# Designing a minibinder against [ribosomal protein bS18]-alanine N-acetyltransferase

The target was [ribosomal protein bS18]-alanine N-acetyltransferase from Actinomycetes.

Target sequence: MRLRELMPADAPRCAELETELFAAESPWTKDMILAELARPHTFYFCVEDADGAVVGYAGIAMMGPAEHPEFEIHTIGTDPKYQRRGIGRMMMDNIIYIAKQKSAPIFLEVREGNAAAIAMYRAYGFQELGVRKNYYRPGVHAVTMKRDGE

Starting binder: MPLDADEVTEKLSKMTPEEARAYLEEIEEEADEDIILLLLFLKFLLNFGKLSPEIKEAIREFMRER

In silico complex, binder last:
Amino acid sequence: MRLRELMPADAPRCAELETELFAAESPWTKDMILAELARPHTFYFCVEDADGAVVGYAGIAMMGPAEHPEFEIHTIGTDPKYQRRGIGRMMMDNIIYIAKQKSAPIFLEVREGNAAAIAMYRAYGFQELGVRKNYYRPGVHAVTMKRDGE
Amino acid sequence: MPLDADEVTEKLSKMTPEEARAYLEEIEEEADEDIILLLLFLKFLLNFGKLSPEIKEAIREFMRER
Repeated sequence: MRLRELMPADAPRCAELETELFAAESPWTKDMILAELARPHTFYFCVEDADGAVVGYAGIAMMGPAEHPEFEIHTIGTDPKYQRRGIGRMMMDNIIYIAKQKSAPIFLEVREGNAAAIAMYRAYGFQELGVRKNYYRPGVHAVTMKRDGE
Repeated sequence: MPLDADEVTEKLSKMTPEEARAYLEEIEEEADEDIILLLLFLKFLLNFGKLSPEIKEAIREFMRER
């Protein structure tokens, strides 16, 4: 497994994974991923298997004033066939390490009812803040979670 | 190698662009195979570091070469 920066050429593969992982929500299209890569305050990276296939990806935005930075996880996903192999931990550890530079909190949204993902984020120190009704579409809500700065 | 944003920013603030490029190459060599952590760290400095425009451009150039 190798980490590298996500490139525009990876957008079609990431969109396939988005559809597979987030079909019940609002999966990002190829064009939305390309737009994210072009934003000045975002950073996207991926995990490759031995054959060069993208099996994990993550993107964050670095927000707020310099004295009190905040991180938002815009997306994070692992190929369902590669689950439970530490790929998600590998990506999350890098994000947490950089957030610790200035004790930056990390925010994310996750589908209400995705108990496995919520439990996993709790293991990383995320706590539920509230519910954003109809966040993905009518009747499909998000739980906002926050990891406090250390 | 542990990265410290305040320490690195302080060092970079005292450098010319040429010195900064050499310093970033030293950090890269010590990072070994942890290139994503390095790139995340440099992106963090670009967004939140109190650095001159010339030093920021040196960082951007360094990142583009990767």

Every structure and effect described here was predicted by computer rather than measured.

## Around target F43 and K102

In the first design, I36→R was expected to lower affinity sharply. The binder's loop residue I36 had nestled against target L3, R4, E5, F43 and F45, whereas the variant could not be placed reliably. A positive charge probably suited neither the hydrophobic patch nor nearby target R4.

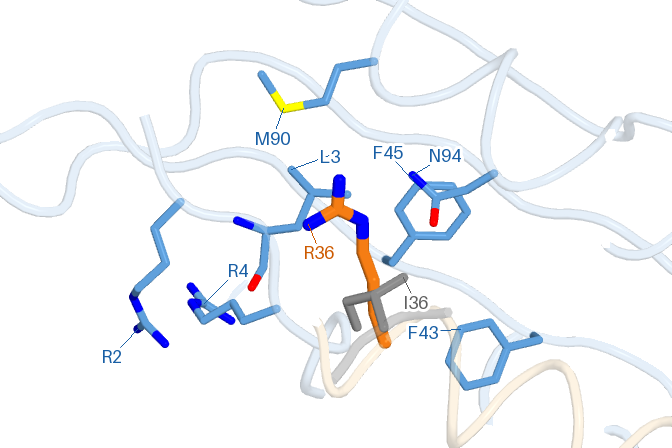
I36→R overlaid on the earlier pose, with the old side chain gray, the new one orange, and target residues including R4, F43 and F45 blue. In every panel, a dashed line is a polar contact in that particular model; some don't hold up in repeat predictions, and the text doesn't count them.

When K43→T was put into the binder's third helix, predicted affinity fell steeply. Lysine had lain along target F43 and M62 and hydrogen-bonded to the backbone of target P40. No dependable pose emerged with threonine, which was probably too short to do both jobs.

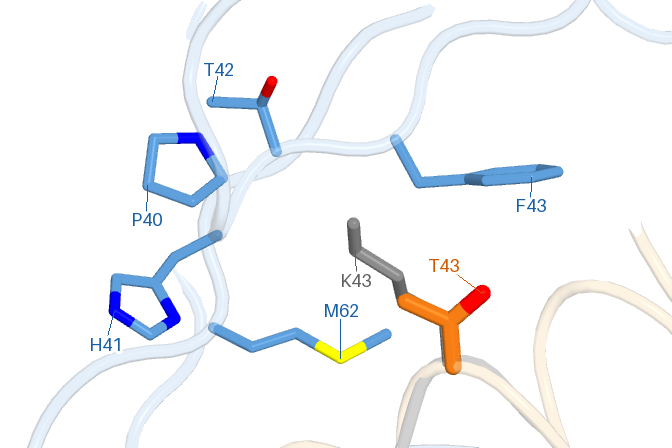
K43→T overlaid on the earlier pose, near target P40, F43 and M62.

With L40→R and F44→Y together, affinity was predicted to decrease greatly, and the pose became uncertain. Binder L40 had touched target F43, N94 and I98, while binder F44 had covered a patch including target M62, F71 and I98. Burying a charge was a plausible cause, but this design alone could not separate the edits.

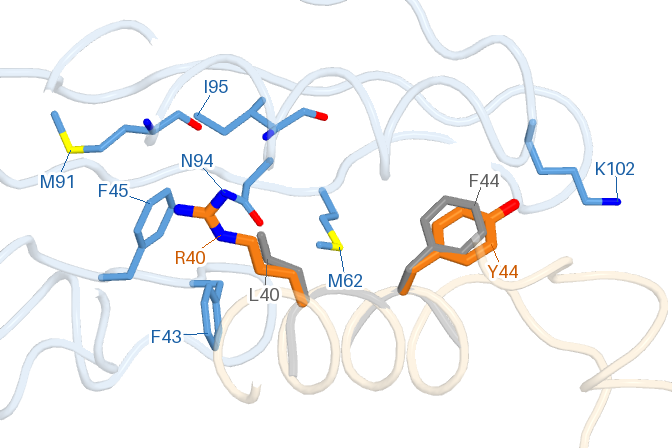
L40→R and F44→Y overlaid on the earlier pose, near target F43, M62 and N94.

D6→E, in the binder's first helix, was expected to lower affinity. Aspartate had formed a salt bridge with target K102. Glutamate kept the charge but gave no trustworthy pose, suggesting that length mattered too. The starting design remained the running best.

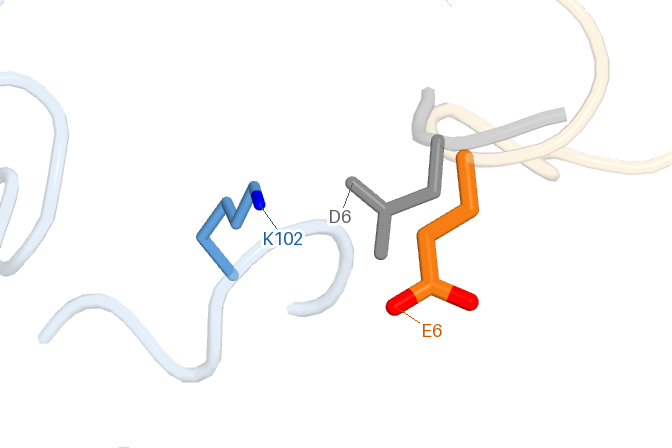
D6→E overlaid on the earlier pose, beside target K102.

## The third helix against target M62 and I98

When L40→M went into the binder, predicted affinity rose. Methionine kept leucine's contacts with target F43, N94 and I98 and also reached target F45, plausibly because it is longer and more flexible while still nonpolar. This design became the running best.

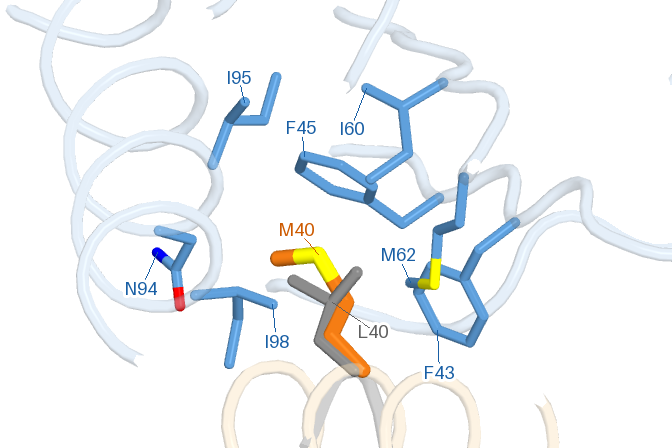
L40→M among target F43, F45, N94 and I98.

With M40→L and F44→Y, affinity was predicted to increase again, and both were carried forward. The restored leucine gave up target F45. Tyrosine retained target M62, F71, I98 and Q101 but not P69 or K102. Elsewhere, binder I36 exchanged target E5 for N94, and binder L3 lost its backbone hydrogen bond to target Y97.

This running best differed from the start only by F44→Y, so tyrosine accounted for the gain over the start, although the contacts did not show why. It also differed from the third design only at position 40, implicating arginine in that earlier loss.

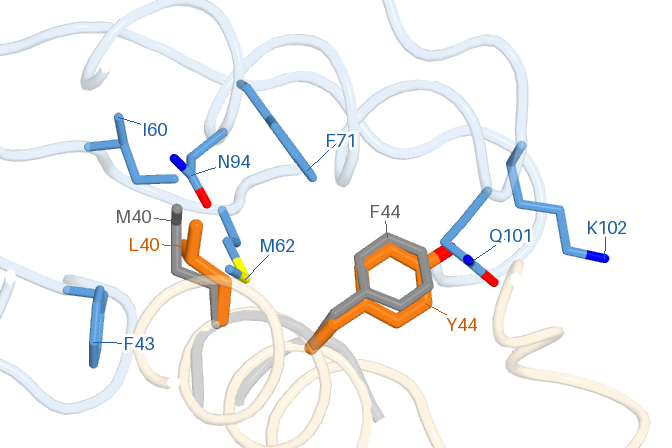
M40→L and F44→Y near target F43, M62, F71 and Q101.

Together, D6→E, L37→Q and L40→Y were expected to lower affinity greatly. Glutamine hydrogen-bonded to the backbone of target N94, and the new tyrosine reached target F71. However, the binder shifted, losing its salt bridge to target K102 and the backbone hydrogen bonds from its L3 and A5 to target Q101. The larger ring may have displaced it, though no edit was isolated.

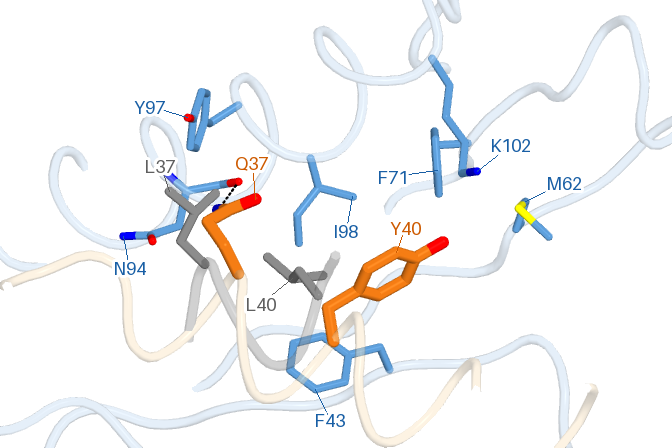
L37→Q and L40→Y near target F43, F71, N94 and Y97.

When L37→F and F48→Y were introduced, predicted affinity fell sharply. Binder L37 had leaned on target Y97, and binder F48 on target M62, M63, P65, A66 and P69. A hydroxyl might have suited that nonpolar patch poorly, but with paired edits and no reliable pose, the cause stayed open.

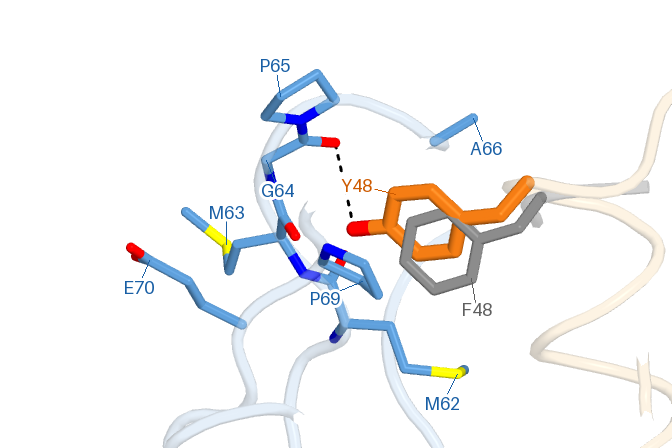
F48→Y beside target M62, M63, P65, A66 and P69.

With D32→E and Y44→V, a large decrease in affinity was predicted. Binder position 32, in the second helix, made no lasting contact before or after. Valine touched target F71 and K102 but gave up tyrosine's contacts with target M62, I98 and Q101. Losing the broad aromatic ring was therefore the likelier cause.

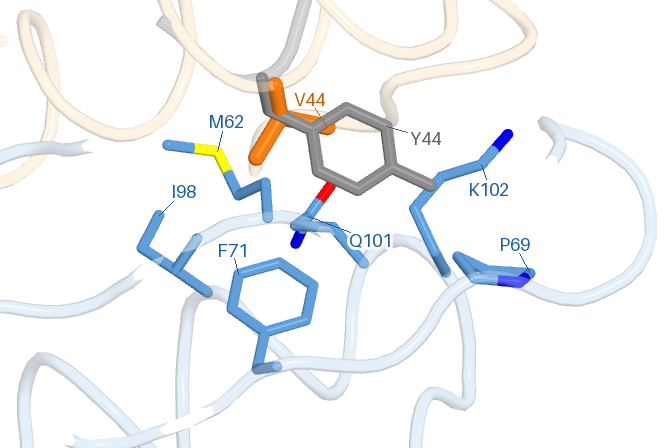
Y44→V among target M62, F71, I98 and K102.

## The edges at target H41 and Y97

The pair L37→F and N47→I was expected to lower affinity. Phenylalanine kept target Y97 and added N94. In the third helix, isoleucine rested against target H41 and M62 but could not replace asparagine's hydrogen bond to that histidine, a loss that may have outweighed the added packing.

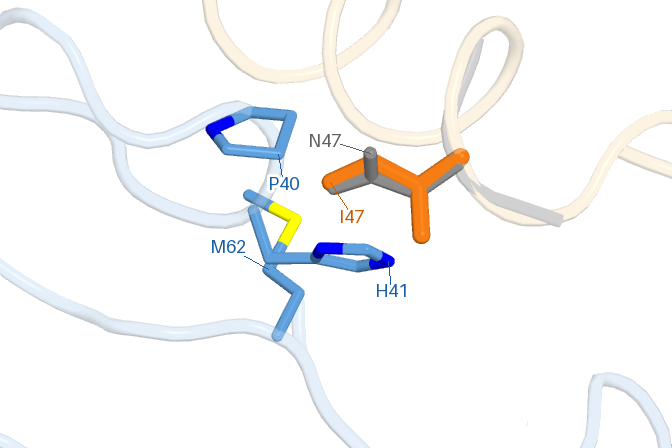
N47→I beside target P40, H41 and M62.

When L37→F was made alone, predicted affinity fell steeply. Leucine's contact with target Y97 gave way to an uncertain pose. Perhaps the binder's loop, as it stood, accommodated the larger ring poorly.

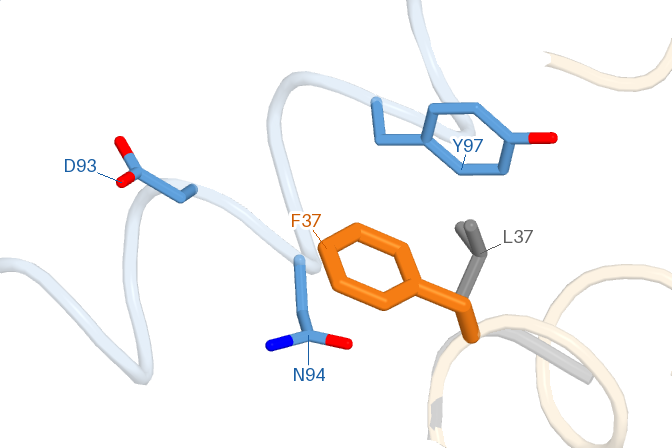
L37→F near target D93, N94 and Y97.

With N47→L, affinity was predicted to decrease greatly. Like isoleucine, leucine touched target H41 and M62 without hydrogen-bonding. Binder L3 regained its backbone bond to target Y97, and binder L37 its contact with target I98, but these apparently did not compensate.

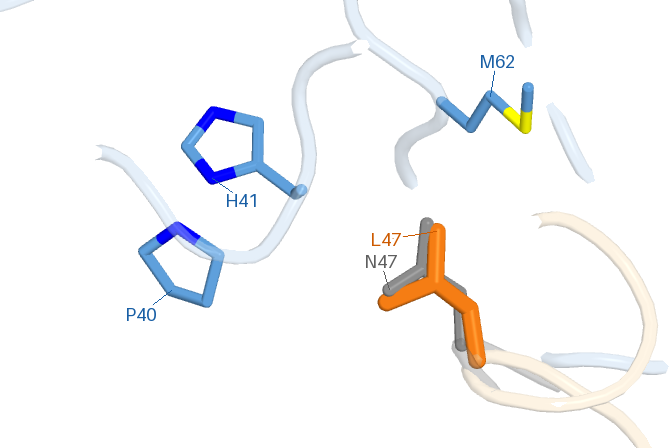
N47→L beside target P40, H41 and M62.

## Target Q101 and the binder's loops

F41→S, in the binder's third helix, was expected to lower affinity sharply. Phenylalanine had covered target I98 and Q101, whereas serine only grazed I98. Binder A5 also lost its packing and backbone hydrogen bond with target Q101, suggesting that the ring had supported neighboring contacts as well as its own.

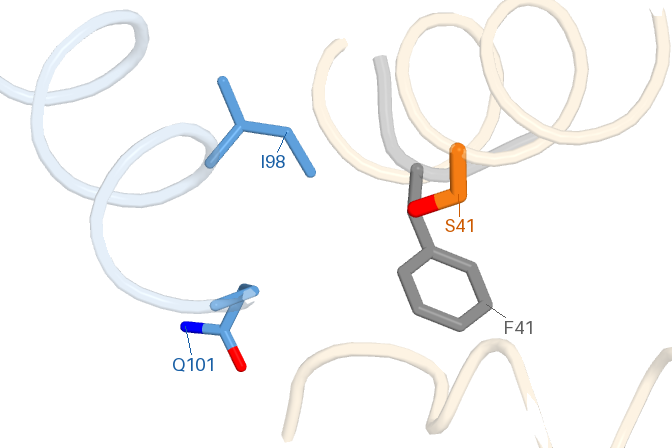
F41→S beside target I98 and Q101.

When M1→I, D34→T and I36→Y were combined, predicted affinity fell a long way, and no convincing pose remained. Binder M1 and D34 had merely brushed target Y97 and N94, respectively, while binder I36 had fitted against target L3, R4, F43, F45 and N94. Crowding by tyrosine was thus a reasonable but unproven explanation.

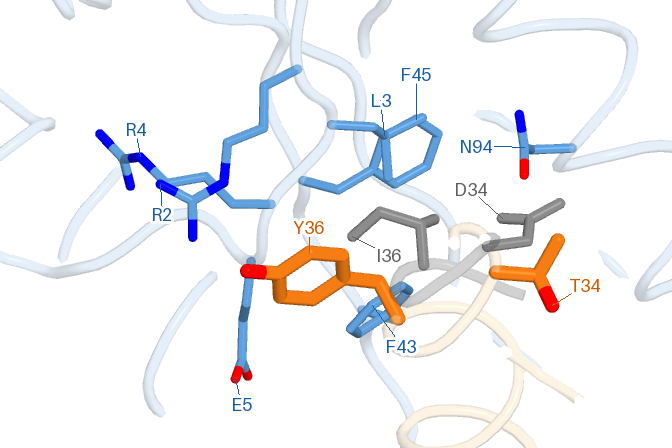
D34→T and I36→Y near target L3, R4, F43, F45 and N94.

With D4→H in the binder's opening loop, affinity was predicted to decrease. Both side chains only skimmed target Q101, and binder L3 even regained its backbone bond to target Y97. The contacts did not explain this result.

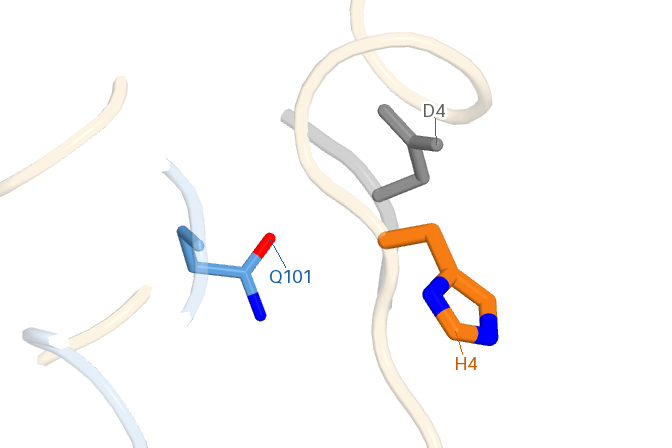
D4→H beside target Q101.

## The target's strands around L3 and F43

Together, I35→V and L39→Y were expected to lower affinity greatly. Valine lost isoleucine's faint contact with target L3, while tyrosine lay on target F43 as leucine had. Among other rearrangements, binder I36 left target N94 and binder Y44 left target M62. Extra bulk at position 39 may have disturbed the seating of the third helix, though either edit could have contributed.

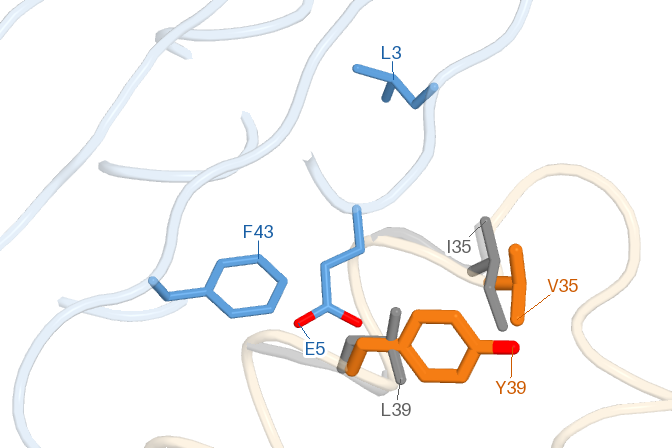
I35→V and L39→Y near target L3, E5 and F43.

When I35→G, L37→F and N47→I were put into the binder, predicted affinity rose greatly, and all three entered the running best. Binder F37 now occupied the patch formed by target L3, R4, F43, F45 and N94, with a backbone hydrogen bond to N94. Binder I36, the previous occupant, moved over to target Y97. Binder G35 only grazed target N94, binder I47 rested on target H41 and M62, and binder L3 recovered its backbone bond to target Y97.

The earlier L37→F and N47→I pair had lowered predicted affinity, so I35→G made the difference in this background. Glycine permits backbone angles that isoleucine cannot easily adopt, and it probably freed the loop to let its next two residues trade places.

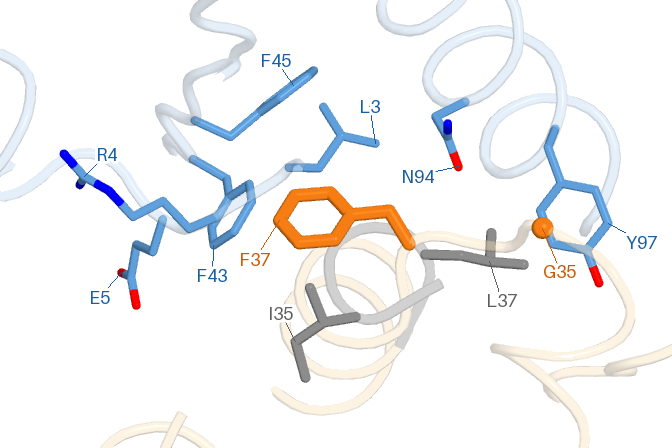
I35→G and L37→F near target L3, R4, F43, F45, N94 and Y97.

With L39→M, affinity was predicted to decrease. Leucine had lightly touched target E5 and F43, and methionine pressed more fully on the latter. However, binder I36 swung back from target Y97 to target L3, R4 and F43, while binder F37 lost target L3. The edit seemed partly to undo the loop's new arrangement.

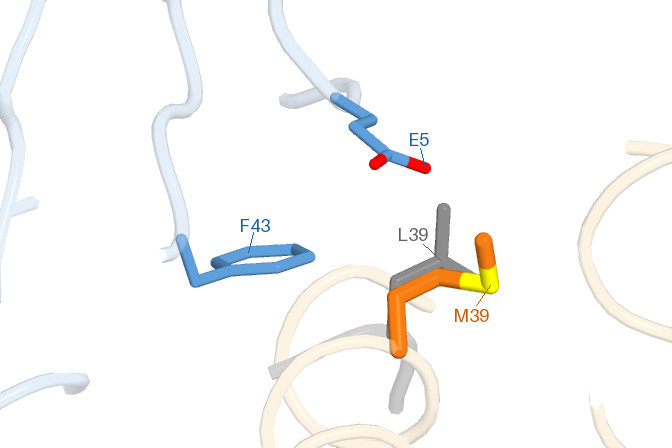
L39→M beside target E5 and F43.

K43→M was expected to leave affinity about intact, and it was not carried forward. Methionine kept the packing against target F43 and M62 but lost the hydrogen bond to the backbone of target P40. Set beside the threonine result, this suggested that lysine's long nonpolar stem mattered more than its charged tip.

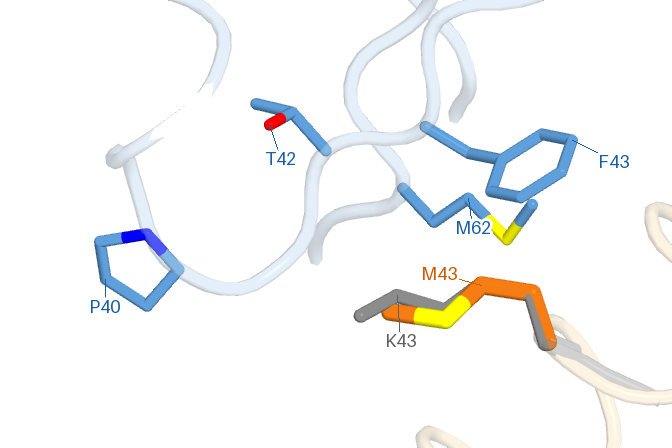
K43→M near target P40, F43 and M62.

## The whole interface

The best design overall carried I35→G, L37→F, F44→Y and N47→I. Its interface was modelled with confidence, and its predicted binding was far better than that of the start.

Final binder: MPLDADEVTEKLSKMTPEEARAYLEEIEEEADEDGIFLLLFLKYLLIFGKLSPEIKEAIREFMRER

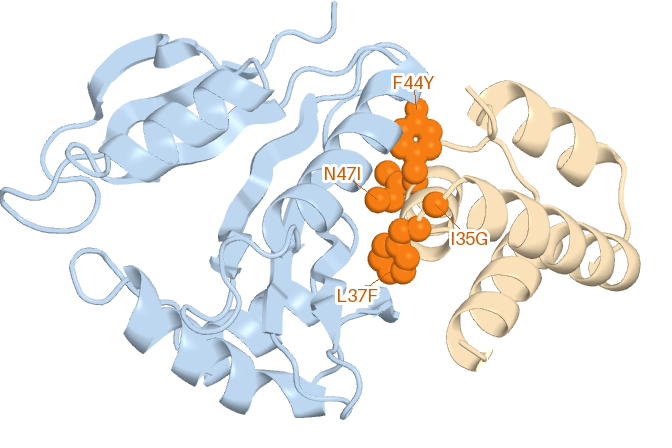
The final complex, with the target pale blue, the binder pale orange and the side chains that differ from the start as orange spheres.

The predictions favored a largely hydrophobic face on the binder's third helix, laid across target F43, M62, F71 and I98. That meant leucine or methionine at binder position 40, aromatic rings at 41, 44 and 48, with tyrosine preferred at 44, and a long, unbranched side chain at 43. At the edge, they favored keeping binder D4, the salt bridge from binder D6 to target K102, and the backbone bonds from binder L3 and A5 to target Q101.

They disfavored arginine at binder positions 36 and 40, small side chains at 41, 43 and probably 44, and the replacements tried for binder L39. The patch around target L3, F43 and F45 was best served by binder F37, accompanied by G35 and I47. Without that glycine, the predictions favored keeping the binder's original L37 and hydrogen-bonding N47.